Point mutations in a nanobody against carbonic anhydrase

The target was a carbonic anhydrase from Aerococcaceae.

Target sequence: MKNLYKALKQFKKQDYKENKDLYESLSEIQTPHTLFVGCSDSRVSPERLLQAYPGEIFHIRNIANIVPPAGQSVKYASTTSAIEYAVEVLNVKNIIICGHSNCGGCAASINPPENIEELPYTSIWISQLESLRQQVSKELPDEDMTVKANRLEKLNVIQQLSNLMTYENIRDRVEKNQITLNGWHYSIGDGVISIFNEEENEFIEL

Starting nanobody, numbered sequentially rather than by an antibody scheme: QVQLVESGGGLVQVGGSLRLSCVVSGSFDVWPAEGWYRQAPGKRREMVADIFAGDDTLYAGSVKGRFTISRDNAKKTSYLQMNNVKPEDTGVYYCRLYILGGYWGQGTQVTVSS

Co-folded model of the target and the binder:
């Protein structure tokens, strides 16, 4: 705790003081340009990745960067209310689904840990990946778990893009060219972003 | 390059049944969510049924309990089973994929007669 309190004092003395006009302009309004749907993984830092200041990025952060489909929006209201707010209230221009390498949620779906029964809420949440897990197991029956998890990470991003399109307000804005939907995979160890190209049906390094 | 072709429309009597099919040409790493829509003359296109990953479904209130959506991914085909049809079910029925690019089929006419 002492180190975290020191960081708060340092924030006031440096970042706040140096950017005071920015923070004052944000005191009553935010106008983010992007909704970033990322994993809770501590290695994924959207502001650092995008070189963004406060007020630019609206966040959804959950295990395995999941967007529930519209048919399950009430069940997962914490995530789906954030989507609604970003789209209807804040009018973001970009939505990014950012998967990443070494994803714990994807790995746990492929190879559940022995203590999974002690994690009832995590189990419910990652069960949304079950159809993709079955697909990976069928496509890659002889591959090791690392290869399977890597495949699942990328398929997951594609599924979440489709899930976004199940929301009528998002579909309408995409069709009117008012919002972009973007699928990324972040290779943490390499610092490399790959972008899903729907026409080529593949992830292409940036 | 992605094309959707609806079939199975036609004339059906009130209280009868009809099965619509949507065949998708194209290749996907992940099979997208799919929807069926309809458009009555002079009205806007409305959602009828959606099917999601894991085969979860969502229905418009006007068709719930009467219509069933299903799919066979090996055949790249979705189905809309229409039972106990009513005059208000008359219209052009469309399938769509929920992916970037917004793909629709050409539509198939359903006419409910007394």
């Amino acid at each position: 705790m002492k180190n975290l309190y020191k960081a708060l004092k340092q924030f006031k003395k440096q970042d706040y003081k140096e950017n005071k006009d920015l923070y004052e302009s944000l005191s009553e309004i935010q106008t983010p340009h992007t909704l970033f749907v990322g994993c809770s993984d501590s290695r994924v830092s959207p502001e650092r990745l995008l070189q963004a200041y406060p007020g630019e990025i609206f966040h959804i952060r959950n295990i395995a960067n999941i967007v529930p489909p519209a048919g399950q929006s009430v069940k997962y209201a914490s995530t789906t209310s954030a989507i609604e707010y970003a789209v209807e209230v804040l009018n973001v221009k970009n939505i990014i689904i950012c998967g990443h390498s070494n994803c714990g949620g994807c790995a746990a779906s492929i190879n559940p840990p022995e203590n999974i029964e002690e994690l009832p809420y995590t189990s419910i949440w990652i069960s949304q990946l079950e159809s993709l897990r079955q697909q990976v197991s069928k496509e890659l029956p002889d591959e090791d778990m690392t290869v399977k998890a890597n495949r699942l990470e990328k398929l997951n991003v594609i599924q979440q893009l489709s899930n976004l399109m199940t929301y009528e307000n998002i579909r309408d804005r995409v069709e009117k060219n008012q919002i972009t939907l973007n699928g990324w995979h972040y290779s943490i160890g390499d610092g490399v972003i790959s972008i899903f190209n729907e026409e080529e049906n593949e992830f292409i390094e940036l | 390059q992605v094309q959707l072709v609806e079939s199975g429309g036609g004339l059906v009597q009130v209280g009868g049944s009809l099965r619509l099919s949507c065949v998708v040409s194209g290749s996907f790493d992940v099979w997208p969510a799919e929807g069926w829509y309809r458009q009555a003359p002079g009205k806007r296109r409305e959602m009828v049924a959606d099917i999601f990953a894991g085969d979860d479904t969502l229905y418009a209130g006007s068709v719930k309990g009467r219509f069933t959506i299903s799919r066979d991914n090996a055949k790249k085909t979705s189905y809309l089973q229409m039972n106990n049809v009513k005059p208000e079910d008359t219209g052009v029925y469309y399938c769509r994929l929920y992916i970037l690019g917004g793909y629709w089929g050409q539509g198939t006419q359903v006419t409910v007669s007394s």

All structures and changes in binding described here were computed predictions, not laboratory measurements.

1. The binder bearing G54→V was predicted to engage the target less tightly than the starting design did. In CDR2, G54 only grazed target S131, and valine found no lasting contact. New packing elsewhere, of binder D56 on target Q72 and binder I99 on target E198, did not explain the decline. The loop may have needed the backbone freedom of glycine, and the starting design remained the current lead.

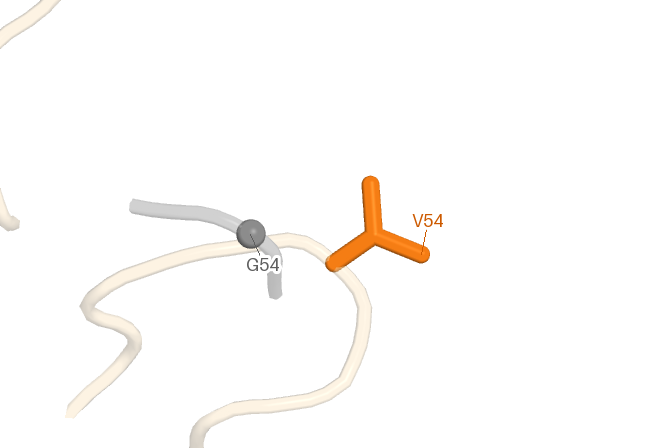
G54→V, with the old binder laid onto the new pose, the old side chain gray and the new one orange; target residues, blue in other close-ups, were too distant to be drawn. These views use one predicted model apiece and draw its polar contacts as dashes; only those that persist from model to model count as bonds in the text.

2. The L58→Y mutation seemed to help predicted binding, and this design became the current lead. Both leucine and tyrosine at this CDR2 position rested against target G71, so the gain involved no new partner. Glycine leaves its backbone exposed, and a flat aromatic ring may have covered that surface better than a branched side chain did.

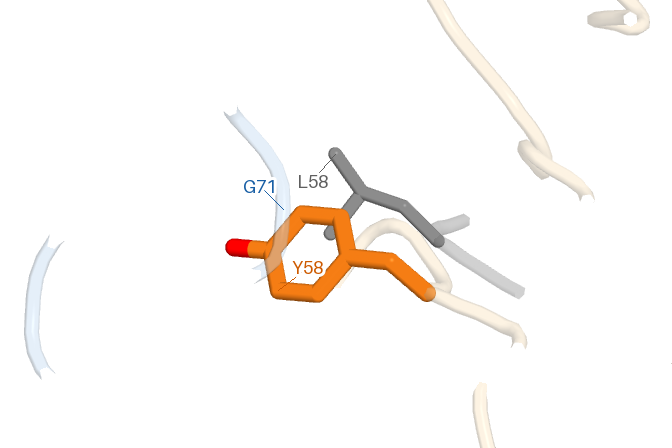
L58→Y beside target G71.

3. V30→L greatly weakened modelled binding. In CDR1, V30 nestled among target L132, L155, I158 and Q159, a largely hydrophobic patch formed by helices. With leucine, the binder could no longer be placed reliably on the target. Since the side chain stayed nonpolar, its extra carbon and different branching were the likely cause.

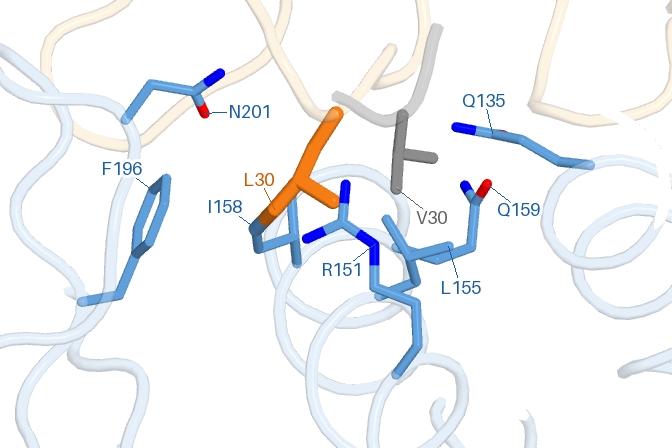
V30→L with nearby target residues, including L155, I158 and Q159.

4. On a first look, F52→I seemed to hurt predicted binding severely. The CDR2 phenylalanine spanned target P69, G71 and T166, whereas isoleucine reached only P69. Binder A53 also lost its contact with target Q159, and target Q72 traded a hydrogen bond with binder D56 for a hydrogen bond and packing with binder Y58. The broad ring apparently bridged a target loop and helix in a way the smaller side chain could not.

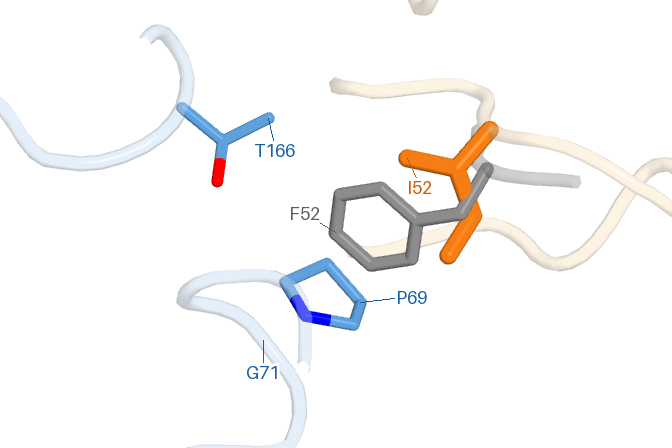
F52→I with target P69, G71 and T166.

5. A33→Q was of interest because it sharply impaired computed binding. The CDR1 alanine made a backbone hydrogen bond to target S162, while the glutamine design had no dependable binding geometry. Glutamine offers the same backbone groups, so its long side chain probably lacked room where the two proteins came close.

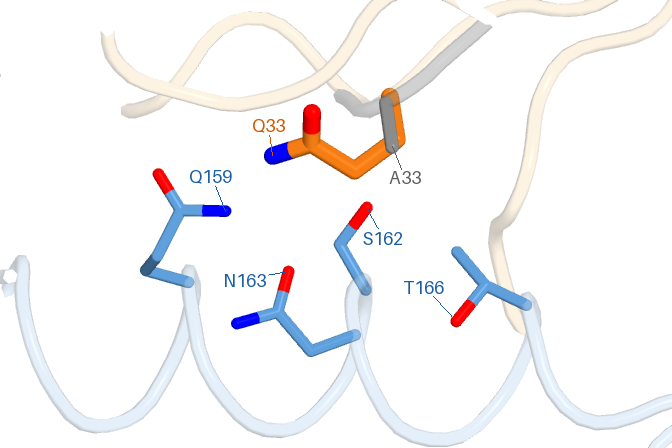
A33→Q with target Q159, S162, N163 and T166.

6. Y98→F, compared with the current lead, was predicted to reduce affinity. This CDR3 residue kept its backbone hydrogen bond to target S162 and its packing against M165, T166 and R171, and binder R96 gained packing against target R171. The contacts therefore did not explain the loss. Because the mutation removed only the hydroxyl group, that group appeared to matter even without an identified partner.

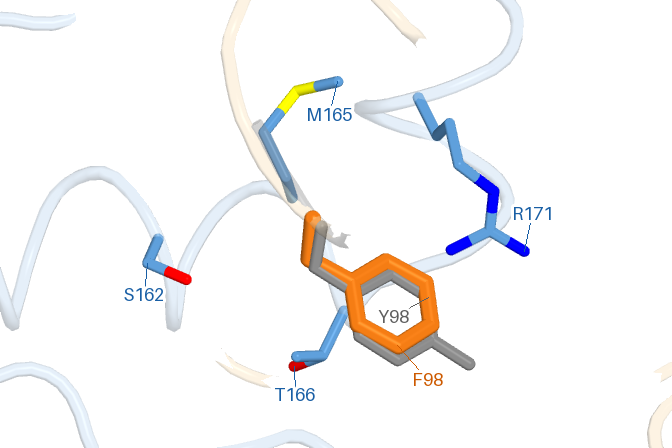
Y98→F with target S162, M165, T166 and R171.

7. The binder bearing L100→H was expected to engage the target about as tightly as the current lead did. In CDR3, leucine lay against target L181 and E198, and histidine kept E198 while exchanging L181 for V174. One nonpolar contact may have compensated for the other, suggesting some latitude at this position. With no clear gain, leucine was retained.

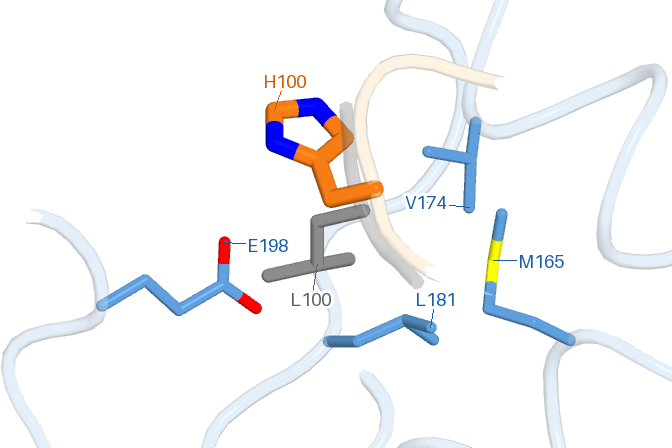
L100→H with target M165, V174, L181 and E198.

8. The Y98→W mutation seemed to hurt badly in the prediction. Tyrosine had fitted against target M165, T166 and R171 while its backbone bonded to S162, but tryptophan left the binder's placement uncertain. Aromatic character alone was evidently insufficient, and the fused rings were probably too bulky for the site.

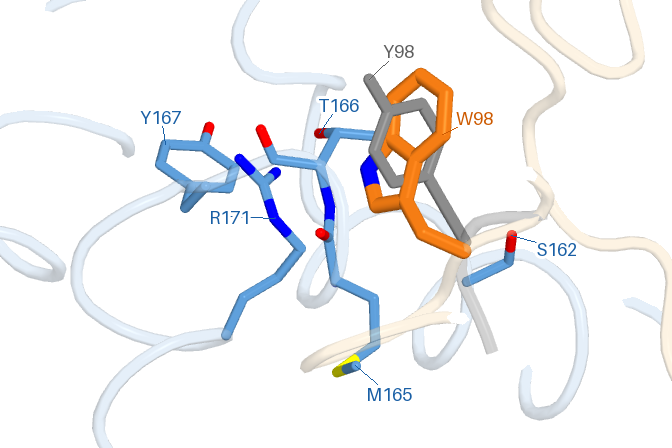
Y98→W, laid onto the earlier design's pose, with target S162, M165, T166, Y167 and R171.

9. A53→L weakened predicted binding by a wide margin. In the current lead, the methyl group of this CDR2 alanine touched target Q159. The leucine design gave no trustworthy complex from which to read new contacts. A plausible explanation was that a gap suited to one methyl group could not accept three more carbons.

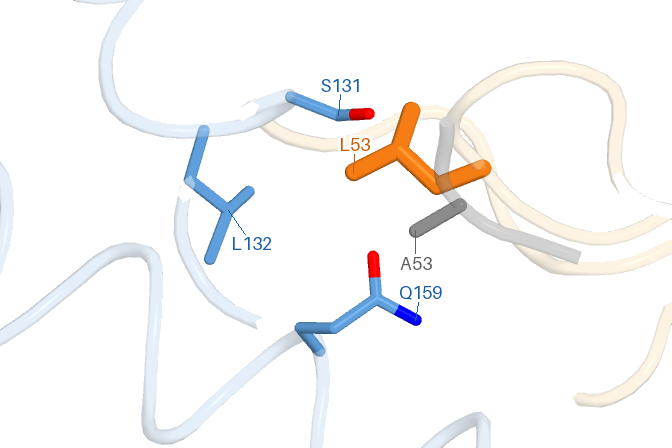
A53→L with target S131, L132 and Q159.

10. In brief, G102→D seemed to do great harm to modelled binding. Neither glycine nor aspartate at this CDR3 position held a stable contact with the target, although binder A53 lost its packing against target Q159. Direct contacts thus explained little. Aspartate may have altered the loop's conformation or brought an unfavorable negative charge near target E175.

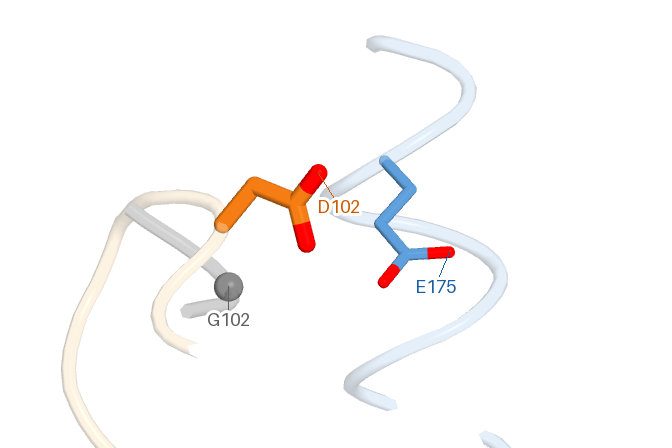
G102→D with target E175.

11. Y58→E merited attention because it impaired predicted binding. Glutamate still lay against target G71, as tyrosine had, so the difference again involved no change of partner. A flexible, charged side chain is costly to withdraw from water and offers little flat surface. Together with the earlier comparison against leucine, this suggested a preference for a ring over the target's glycine, and Y58 stayed.

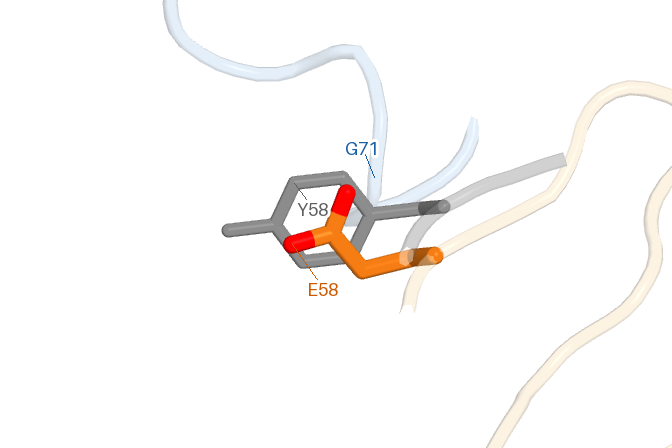
Y58→E beside target G71.

12. D29→Y, compared with the current lead, was predicted to leave affinity about the same. The CDR1 aspartate formed a salt bridge with target R151, a backbone hydrogen bond to Q135, and both a hydrogen bond and packing with N201. Tyrosine lost the salt bridge but kept the Q135 bond, packed against target I158, N201 and E202, and hydrogen-bonded to the backbone of N201. The wider packing may have offset the lost charge pairing, and the mutation was not carried forward.

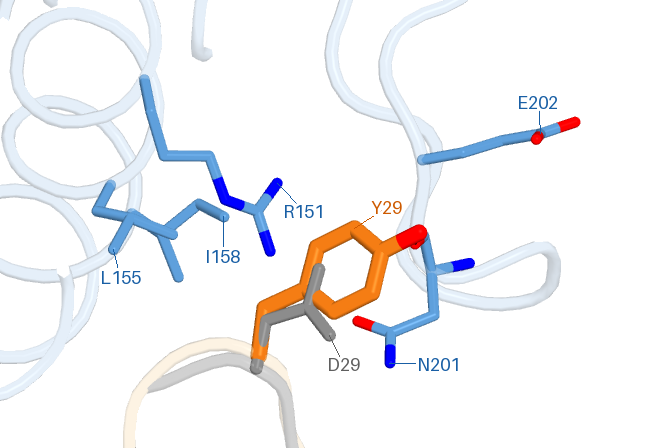
D29→Y with target R151, L155, I158, N201 and E202.

13. The binder bearing V30→M was computed to engage the target far less tightly than the current lead did. Valine's fit among target L132, L155, I158 and Q159 gave way to a complex with no well-defined arrangement. Methionine is more flexible than leucine, yet both fared poorly, which pointed to a pocket too shallow for either longer side chain.

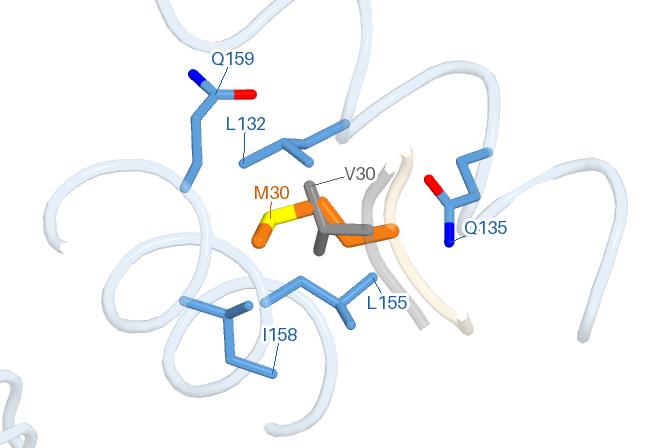
V30→M, laid onto the earlier design's pose, with target L132, Q135, L155, I158 and Q159.

14. The A33→V mutation seemed to hurt predicted binding. Valine preserved the backbone hydrogen bond to target S162 and added packing against S162 and T166. At the same time, binder F52 lost contact with target T166, and binder A53 with target Q159. The added bulk appeared to win contacts at the expense of CDR2, consistent with the crowding inferred for glutamine.

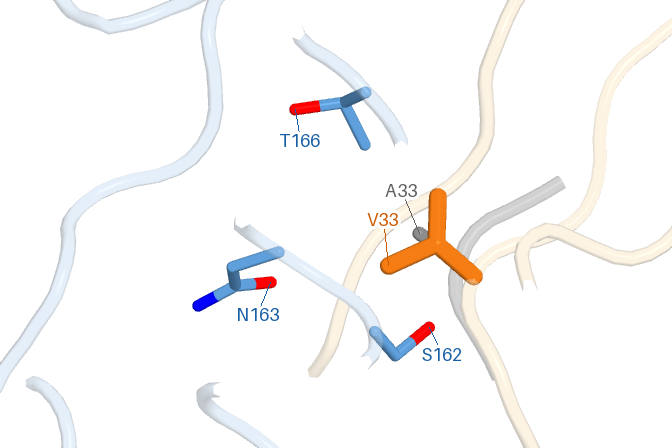
A33→V with target S162, N163 and T166.

15. Y98→L markedly weakened computed binding. Where tyrosine had bonded through its backbone to target S162 and covered M165, T166 and R171, leucine yielded no convincing docked structure. Hydrophobicity alone apparently could not replace the reach and flat face of the ring, features that generally suit methionine and arginine neighbors.

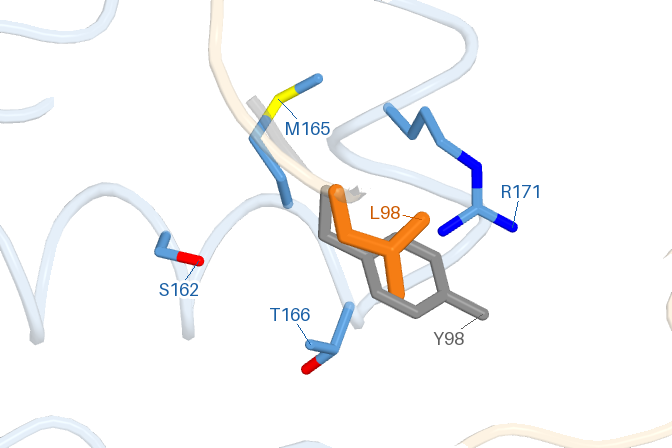
Y98→L with target S162, M165, T166 and R171.

16. On a first look, D29→Q seemed to help predicted binding, and this design, which also carried Y58, became the current lead. Glutamine replaced the salt bridge to target R151 with a hydrogen bond and kept the backbone bond to Q135. It also gained packing against target I158, and its hydrogen bonds with N201 now involved the backbones of both residues. The longer, neutral side chain may have combined aspartate's polar link to R151 with tyrosine's reach to I158.

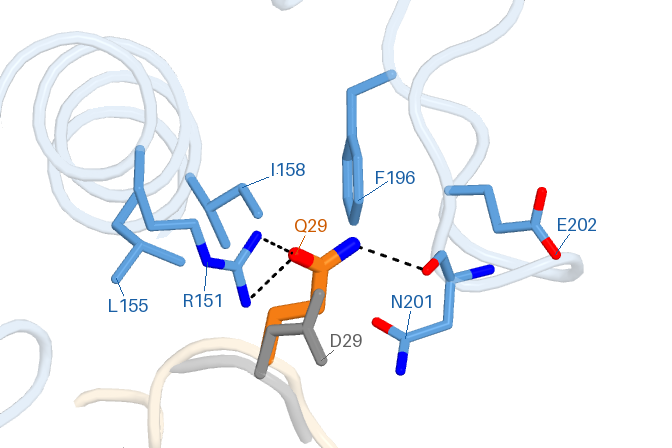
D29→Q with target R151, L155, I158, F196, N201 and E202.

17. Y98→L, now made alongside Q29, was worth noting because it again greatly impaired predicted binding. This time the complex was defined well enough to show leucine keeping the backbone hydrogen bond to target S162 and the packing against M165, T166 and R171. The unchanged partners did not account for the loss, but leucine presumably fitted them less well than tyrosine did. Y98 was retained.

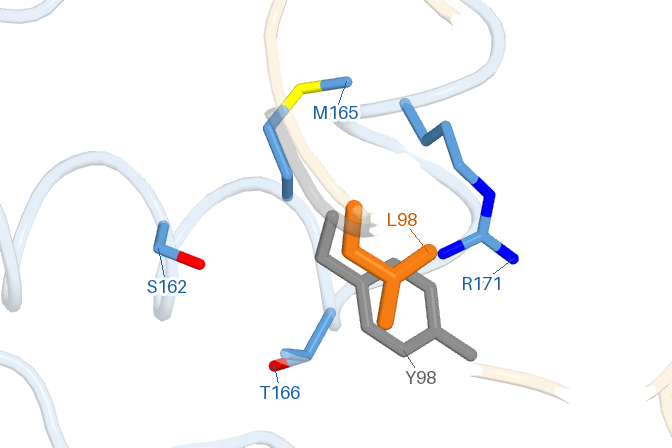
Y98→L in the Q29 binder, with target S162, M165, T166 and R171.

The best design overall carried L58→Y and D29→Q. It was predicted to bind far better than the starting nanobody, and its interface was modelled with confidence.

Final sequence: QVQLVESGGGLVQVGGSLRLSCVVSGSFQVWPAEGWYRQAPGKRREMVADIFAGDDTYYAGSVKGRFTISRDNAKKTSYLQMNNVKPEDTGVYYCRLYILGGYWGQGTQVTVSS

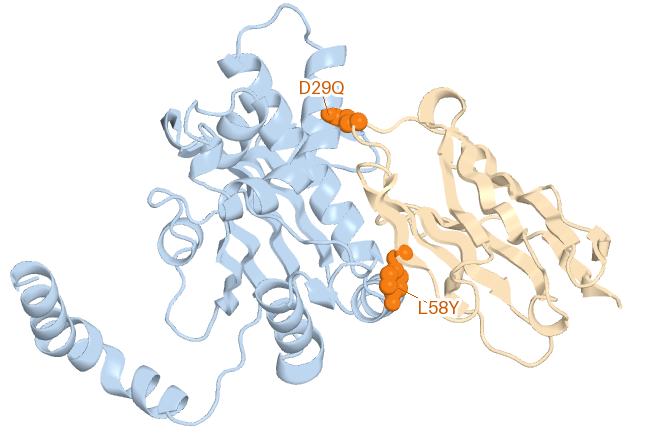
The whole final complex, with the target pale blue, the binder pale orange and the mutated binder side chains Q29 and Y58 as orange spheres.

The predictions favored a binder whose core closely matched the target's helical surface. Valine at binder position 30 suited the pocket of target L132, L155, I158 and Q159. Phenylalanine at position 52 bridged target P69, G71 and T166, and tyrosine at position 98 covered target M165, T166 and R171. The backbones of binder A33 and Y98 both bonded to target S162. Further polar links, from binder Y37, D56 and R96 to target R171, Q72 and E175 respectively, were present but were not tested by mutation.

The predicted gains lay beside this core, with a long, neutral hydrogen-bonding side chain at binder position 29 and an aromatic ring at position 58, while position 100 accepted either leucine or histidine. The predictions favored keeping the binder's small residues A33, A53, G54 and G102. They argued against longer side chains at position 30, aliphatic replacements for the rings at 52 and 98, even phenylalanine or tryptophan at 98, and acidic residues at 58 or 102.